Engineer: The target is FK506-binding protein 1 from Aspergillus oryzae, and the binder is a nanobody.

Target sequence: MGVERKIITRGSGPSPASGDKVSIHYTGWIYDPKKANKGFQGKQFDSSRSPGRGPLVVNIGQGKVIKGWDEGVMQMSLGEKSTLTITPDYGYGDKAAGKIPANSTLIFEVELLKIN

Starting nanobody: QVQLVESGGGLVQAGGSLRLSCAASGSTSSFDVMGWYRQAPGKQRELVAAIISESRIEYADSVKGRFTISRGNAKNTVYLQMNSLSVEDTAVYYCAARRFFGPVLVPPEEGFPYWGQGTQVTVSS

What is the site like?

Analyst: It is a hydrophobic pocket lined by target Y26, L56, V65, I66, W69, Y92 and F108, bordered by D46, R53, K64 and the loop from K95 to I100. The nanobody's CDR3 loop places P103 inside, while CDR2 meets the bordering loop. Numbering is sequential along each chain, not by an antibody scheme. All structures and binding outcomes here are predicted rather than measured.

Engineer: True or false: compared with the starting design, P103→V changes binding very little.

Analyst: False; predicted binding deteriorates. Proline rests against target Y26, W69 and F108 and shares a backbone hydrogen bond with I66. The valine mutant has no reliable pose, but I infer that the ring both fits the pocket and shapes the loop. The starting design remains the current lead.

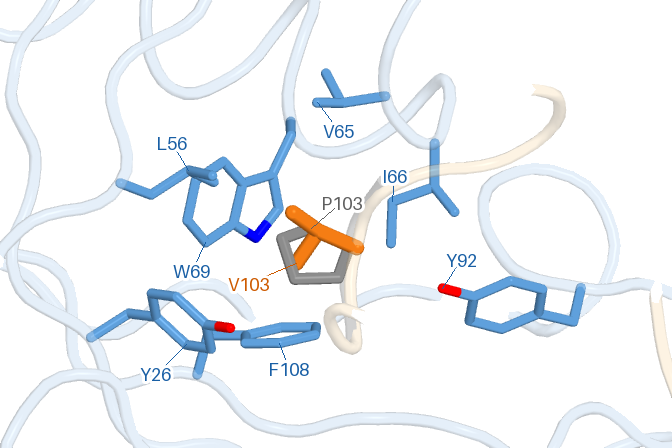
P103→V near target Y26, W69 and F108, with the old side chain gray, the new one orange and target residues blue. Dashes in these pictures mark polar contacts in a single prediction; a bond that most other predictions lack is treated as absent in the text.

Engineer: How would you characterise the impact of R56→W on the bound state?

Analyst: The modelled complex is destabilised. This CDR2 arginine only grazes target Y92. Tryptophan may be too bulky there, though the mutant's placement is uncertain.

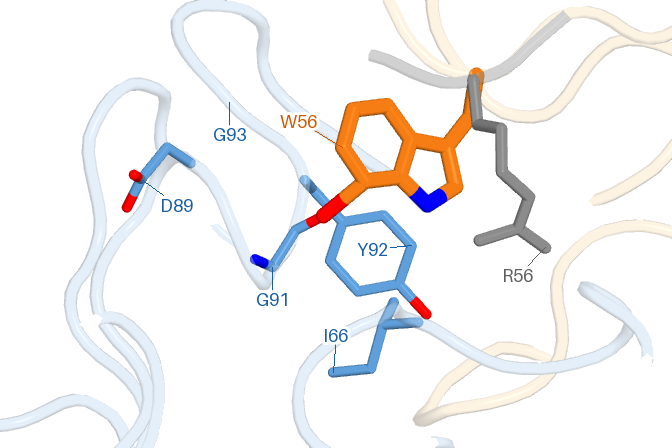
R56→W with target I66, D89 and Y92.

Engineer: I'm curious whether V106→R leaves the target bound more firmly.

Analyst: No, less firmly, by prediction. Valine, in CDR3, lies against target K64, and their backbones hydrogen-bond. No dependable pose emerges with arginine, whose positive charge might repel that lysine.

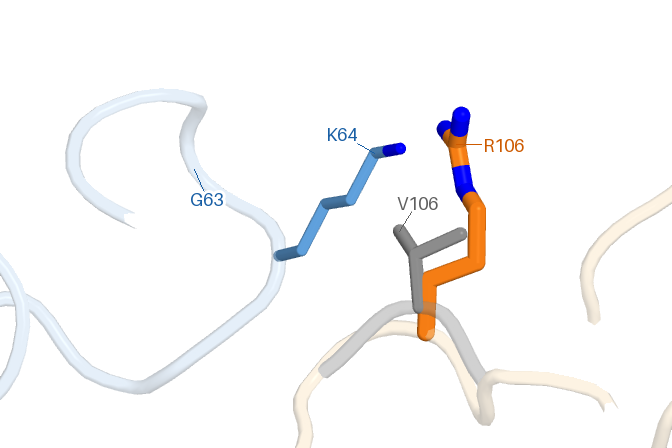
V106→R with target G63 and K64.

Engineer: Judge the mutant with R99→Q, G102→L, P103→Y and P108→F: does binding drop?

Analyst: Yes, it is predicted to drop, with no settled pose. In the lead's CDR3, G102 hydrogen-bonds through its backbone to target D46 and Y92, P108 brushes target V57, and R99 has no steady partner. Enlarging G102 and P103 could overfill the pocket, but the four effects cannot be separated.

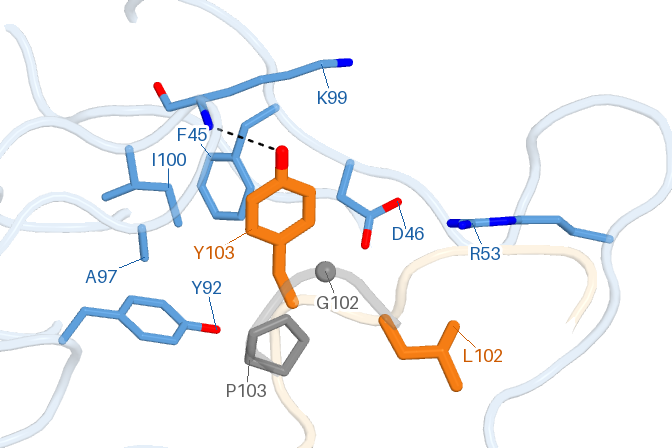
P103→Y and G102→L with target F45, D46 and Y92.

Engineer: Would F100→H, F101→T, L105→I and V106→I together be worth keeping?

Analyst: No, computed binding declines. Binder F100 leans on target I100, and F101 skims target D46, R53 and Y92. Binder L105 nestles among target K64, V65, I66 and Y92 and, like V106, bonds to K64's backbone. The mutant's pose is too uncertain to show which contacts suffer.

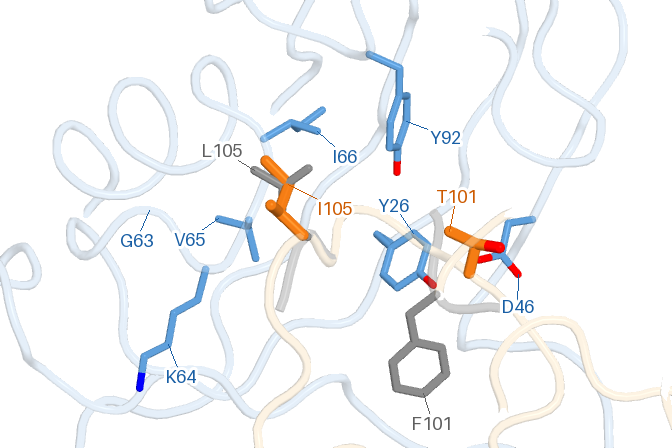
L105→I and F101→T with target D46, K64, I66 and Y92.

Engineer: Which describes V104→F: a stronger binder than the current lead, or a weaker one?

Analyst: Neither; it is expected to bind about equally, and is not kept. This CDR3 valine touches target L56. A larger hydrophobe seems tolerated, though where the ring sits is unresolved.

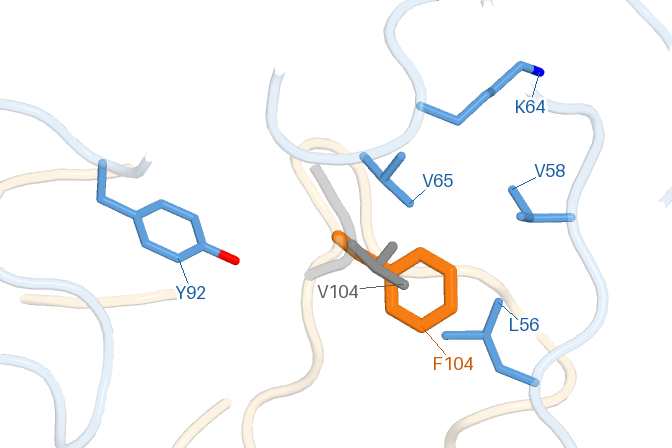
V104→F with target L56, V58 and V65.

Engineer: True or false: D32→A, R56→F, R98→P and L105→V together change little.

Analyst: False; modelled binding deteriorates, without a trustworthy pose. Binder D32 in CDR1 and R98 in CDR3 have no steady target contacts, and R56 hardly any. Shortening L105 might loosen its fit against target V65 and I66, or proline might distort the loop.

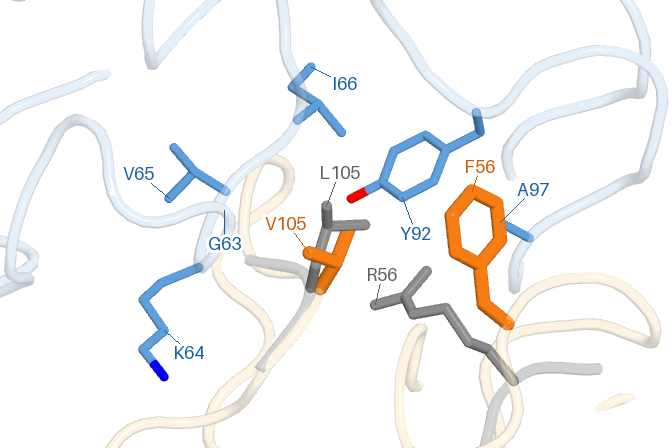
L105→V and R56→F with target V65, I66, Y92 and A97.

Engineer: What does V106→D do to the bound state?

Analyst: It is predicted to destabilise it. Aspartate could in principle pair with target K64, yet no convincing pose results. Since both charges lose here, valine's nonpolar contact with the lysine probably matters more than charge.

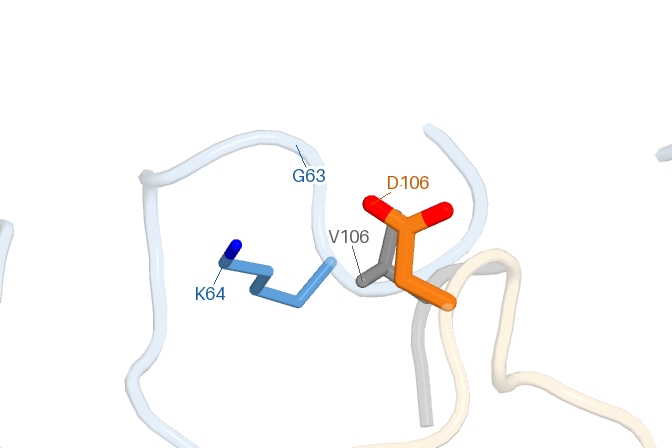
V106→D with target G63 and K64.

Engineer: Does S53→F hold the target more firmly than the current lead does?

Analyst: No, about as firmly in the prediction, so serine stays. This CDR2 serine touches target A97. Phenylalanine reaches target G98 as well, and binder P103 picks up target V65, but the added contact brings no clear benefit.

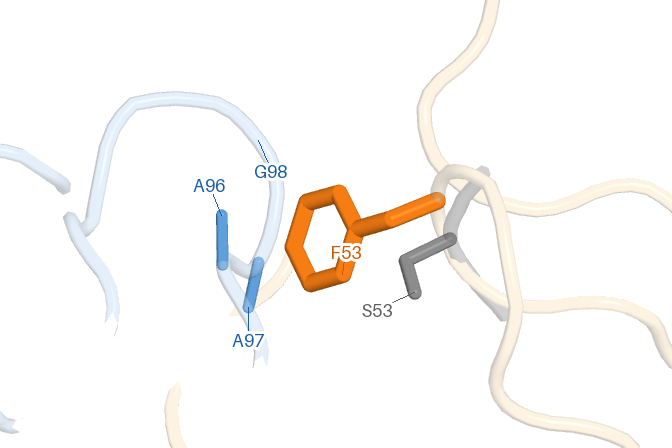
S53→F with target A96, A97 and G98.

Engineer: Judge F100→K, G102→M, L105→G and P108→L together: does binding drop?

Analyst: Yes, computed binding drops, and the pose is doubtful. The mutant removes the ring that meets target I100 and the leucine that meets target V65 and I66, while adding bulk where glycine approaches target D46. Any of these could contribute.

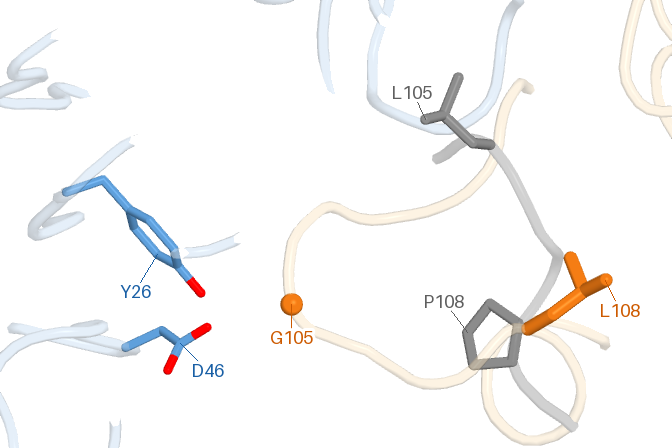
L105→G and P108→L with target Y26 and D46.

Engineer: If F101→W were adopted, would it be worth keeping?

Analyst: Not especially; predicted binding barely changes, and the lead stands. Tryptophan turns phenylalanine's glancing contacts into packing against target R53 and L56. Meanwhile binder P103 gains target V65 but loses F108, so the changes may cancel.

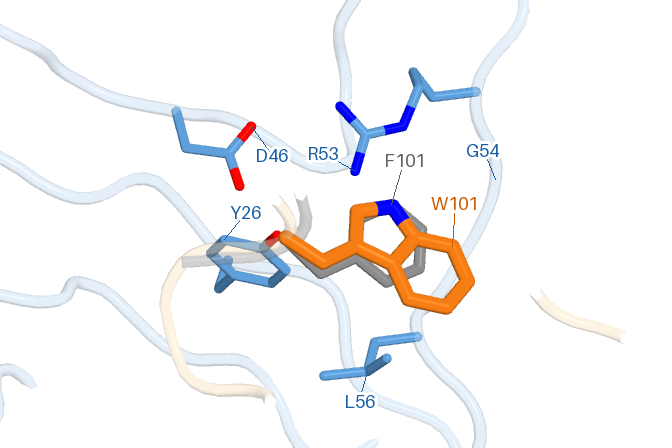
F101→W with target D46, R53 and L56.

Engineer: Is the mutant with F100→Q, F101→Y, G102→Y and P103→W a stronger binder or a weaker one?

Analyst: A weaker one, as modelled, with no reliable placement. The compact glycine and proline, which bond to target D46, Y92 and I66, both become large aromatics. Crowding is plausible, though no mutation is isolated.

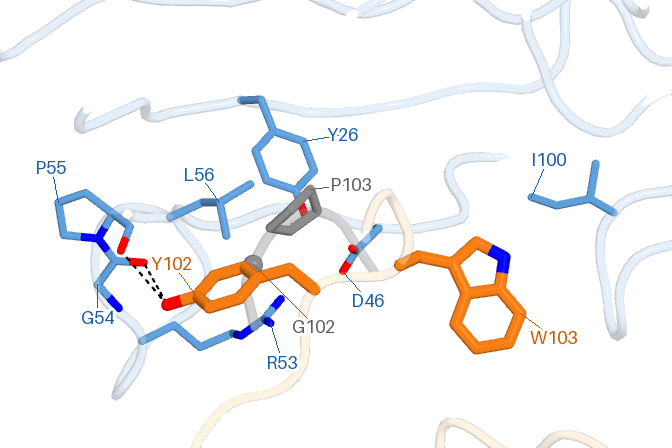
P103→W and G102→Y with target Y26, D46, R53 and L56.

Engineer: True or false: R56→I, F100→H, F101→T and L105→I together change binding very little.

Analyst: False; predicted binding improves greatly, and this becomes the current lead. Binder I56 lies against target Y92, K95 and A97, where arginine scarcely reached Y92. H100 trades target I100 for D46 and R53, and T101 settles against target Y92. I105 stops packing against target K64 but keeps the backbone bond and its other neighbours. Elsewhere, binder D32 meets target G98, binder I52 meets target A97, and binder S53 leaves A97 to hydrogen-bond with G98's backbone.

Engineer: Three of those mutations appeared earlier alongside V106→I. What differs?

Analyst: This mutant keeps V106 and adds I56. A compact hydrophobe plausibly suits the target's bordering loop, but V106→I may also have been harmful, so no single mutation earns the credit.

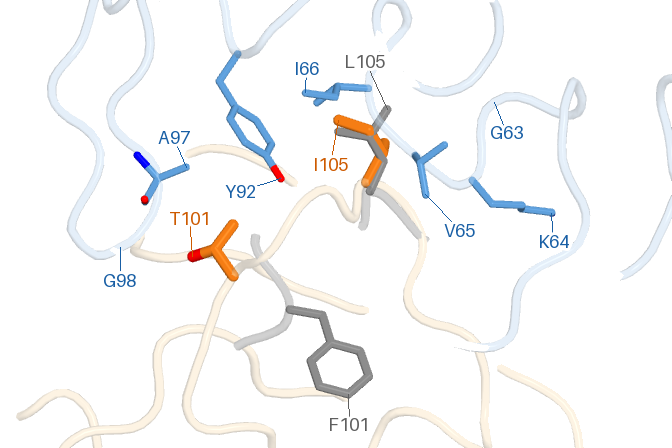
L105→I and F101→T with target K64, V65, I66 and Y92.

Engineer: How would you characterise the impact of V106→D on this new lead?

Analyst: The computed bound state is strongly destabilised, with no credible pose. Valine still lies against target K64 in the lead, and the new contacts elsewhere apparently cannot make up for replacing it with a charge.

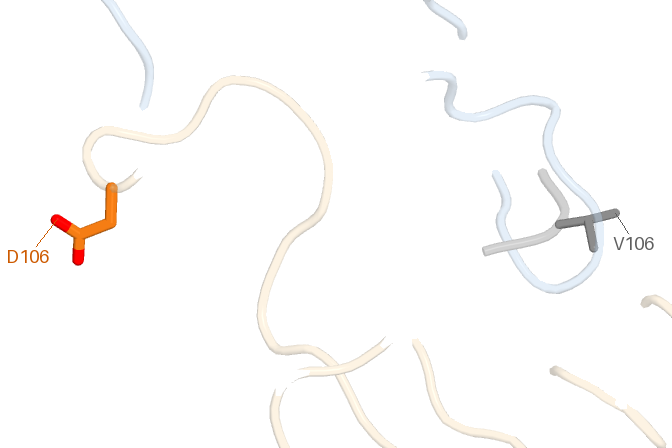
V106→D, with the previous binder overlaid on the new pose.

Engineer: I'm curious whether R98→Y gives a firmer hold.

Analyst: No, a looser one is predicted. In the current lead, binder R98 hydrogen-bonds to target Y26 but sits near the like charge of target R53. Tyrosine bonds to R53 instead, binder H100 gains hydrogen bonds to target D46 and R53, and P103 gains target I66. However, binder D32 loses target G98 and T101 loses target Y92. Those losses, with the Y26 bond, may outweigh the gains.

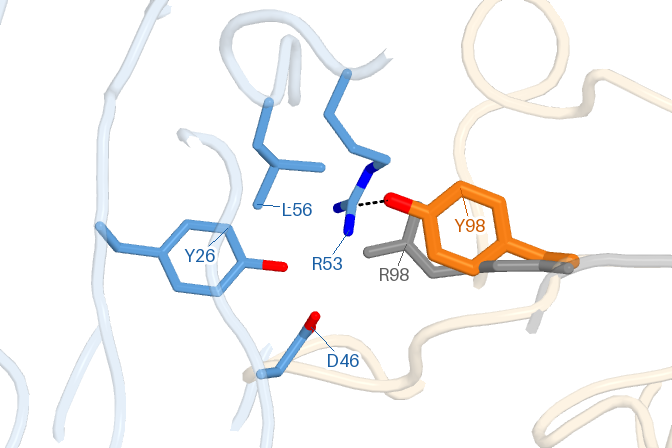
R98→Y with target Y26, D46 and R53.

Engineer: Judge D32→H, S53→F, G102→Y and V106→Q together: does binding drop?

Analyst: Yes, modelled binding drops. Binder Y102 keeps glycine's backbone bonds and adds packing against target F45, D46, K99 and I100, while F53 spreads over target Y92, A97 and G98. But the pose shifts. Q106 lacks the backbone bond to target K64, H32 hardly reaches target G98, I52 loses target A97, and I56 loses target Y92 and K95. The new contacts seem to come at the expense of established ones.

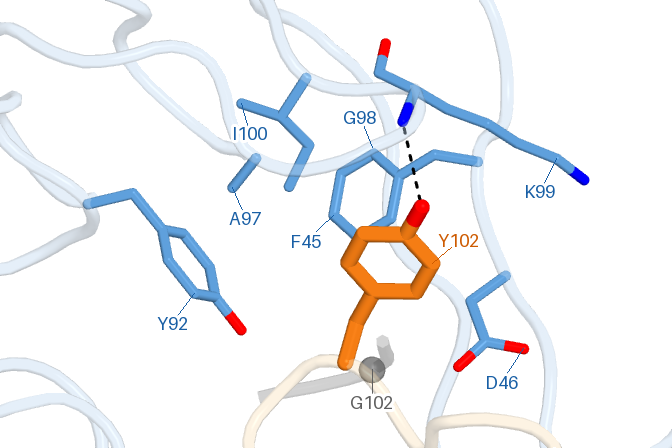
G102→Y with target F45, D46, K99 and I100.

Engineer: Would V104→I be worth adopting?

Analyst: Yes, predicted binding improves greatly, making this the current lead. Like valine, isoleucine touches target L56 and bonds through its backbone to target Y92. Binder P103 now also presses against target I66. The extra carbon may make the fit snugger, though the contacts hardly explain so large a gain.

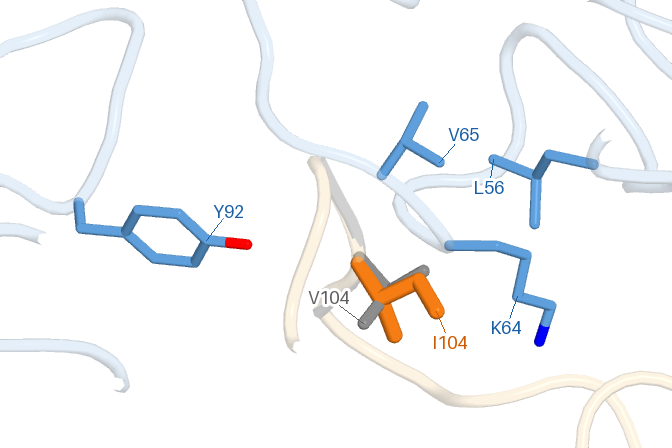
V104→I with target L56, V65 and Y92.

Engineer: Which describes I104→L: a stronger binder or a weaker one?

Analyst: A slightly stronger one, by prediction, and it becomes the current lead. Leucine keeps the contacts with target L56 and Y92, while binder P103 gives up its packing against target I66. The contacts do not account for the small advantage.

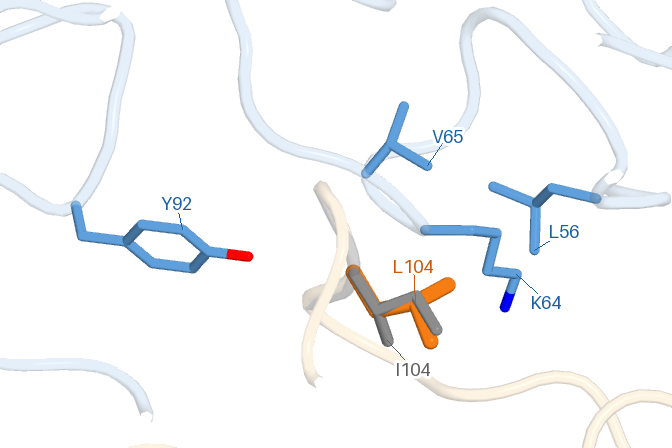
I104→L with target L56, V65 and Y92.

Engineer: True or false: R98→V, T101→F, G102→W and I105→Y together change little.

Analyst: False; computed binding deteriorates sharply, leaving no dependable pose. Valine removes the like charge near target R53, but three aromatics replace smaller residues that all contact target Y92. They may well crowd that region.

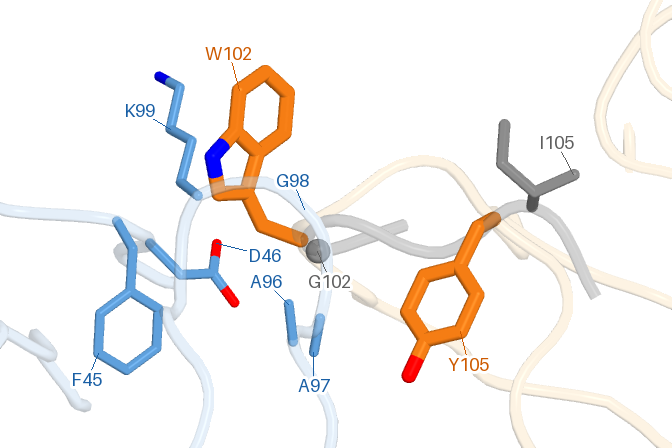
G102→W and I105→Y with target F45, D46, A97 and K99.

Engineer: Which design is best overall?

Analyst: The one carrying R56→I, F100→H, F101→T, V104→L and L105→I. It is predicted to bind far better than the start, with a confidently modelled interface.

Its sequence: QVQLVESGGGLVQAGGSLRLSCAASGSTSSFDVMGWYRQAPGKQRELVAAIISESIIEYADSVKGRFTISRGNAKNTVYLQMNSLSVEDTAVYYCAARRHTGPLIVPPEEGFPYWGQGTQVTVSS

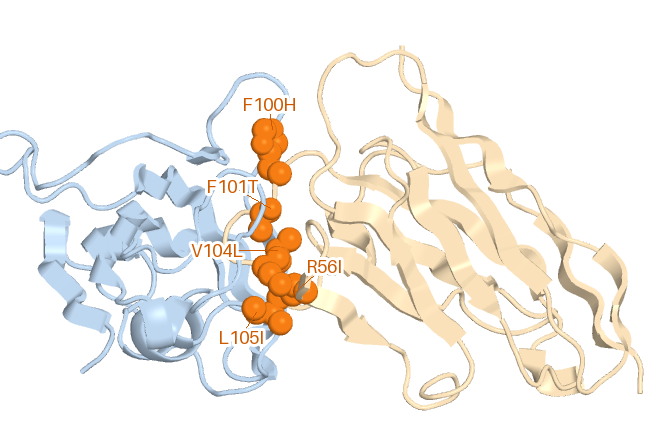
The final complex, with the target pale blue, the binder pale orange and side chains that differ from the start as orange spheres.

Engineer: What does this target want from a binder?

Analyst: The predictions favor a compact CDR3 tip, with G102 bonding through its backbone to target D46 and Y92, and P103 filling the aromatic pocket. Aliphatic side chains follow: leucine or isoleucine at 104 against target L56, then I105 and V106, both bonded to target K64's backbone. As a group with I105, they also favor binder I56 against target Y92, K95 and A97, H100 beside target D46 and R53, and T101 on target Y92.

They disfavor either charge at binder position 106, valine at 103, tryptophan at 56, tyrosine at 98, and combinations that put bulk at the loop tip. Larger aromatics at binder positions 53, 101 or 104 bring no predicted gain alone, so a close fit appears to matter more than size.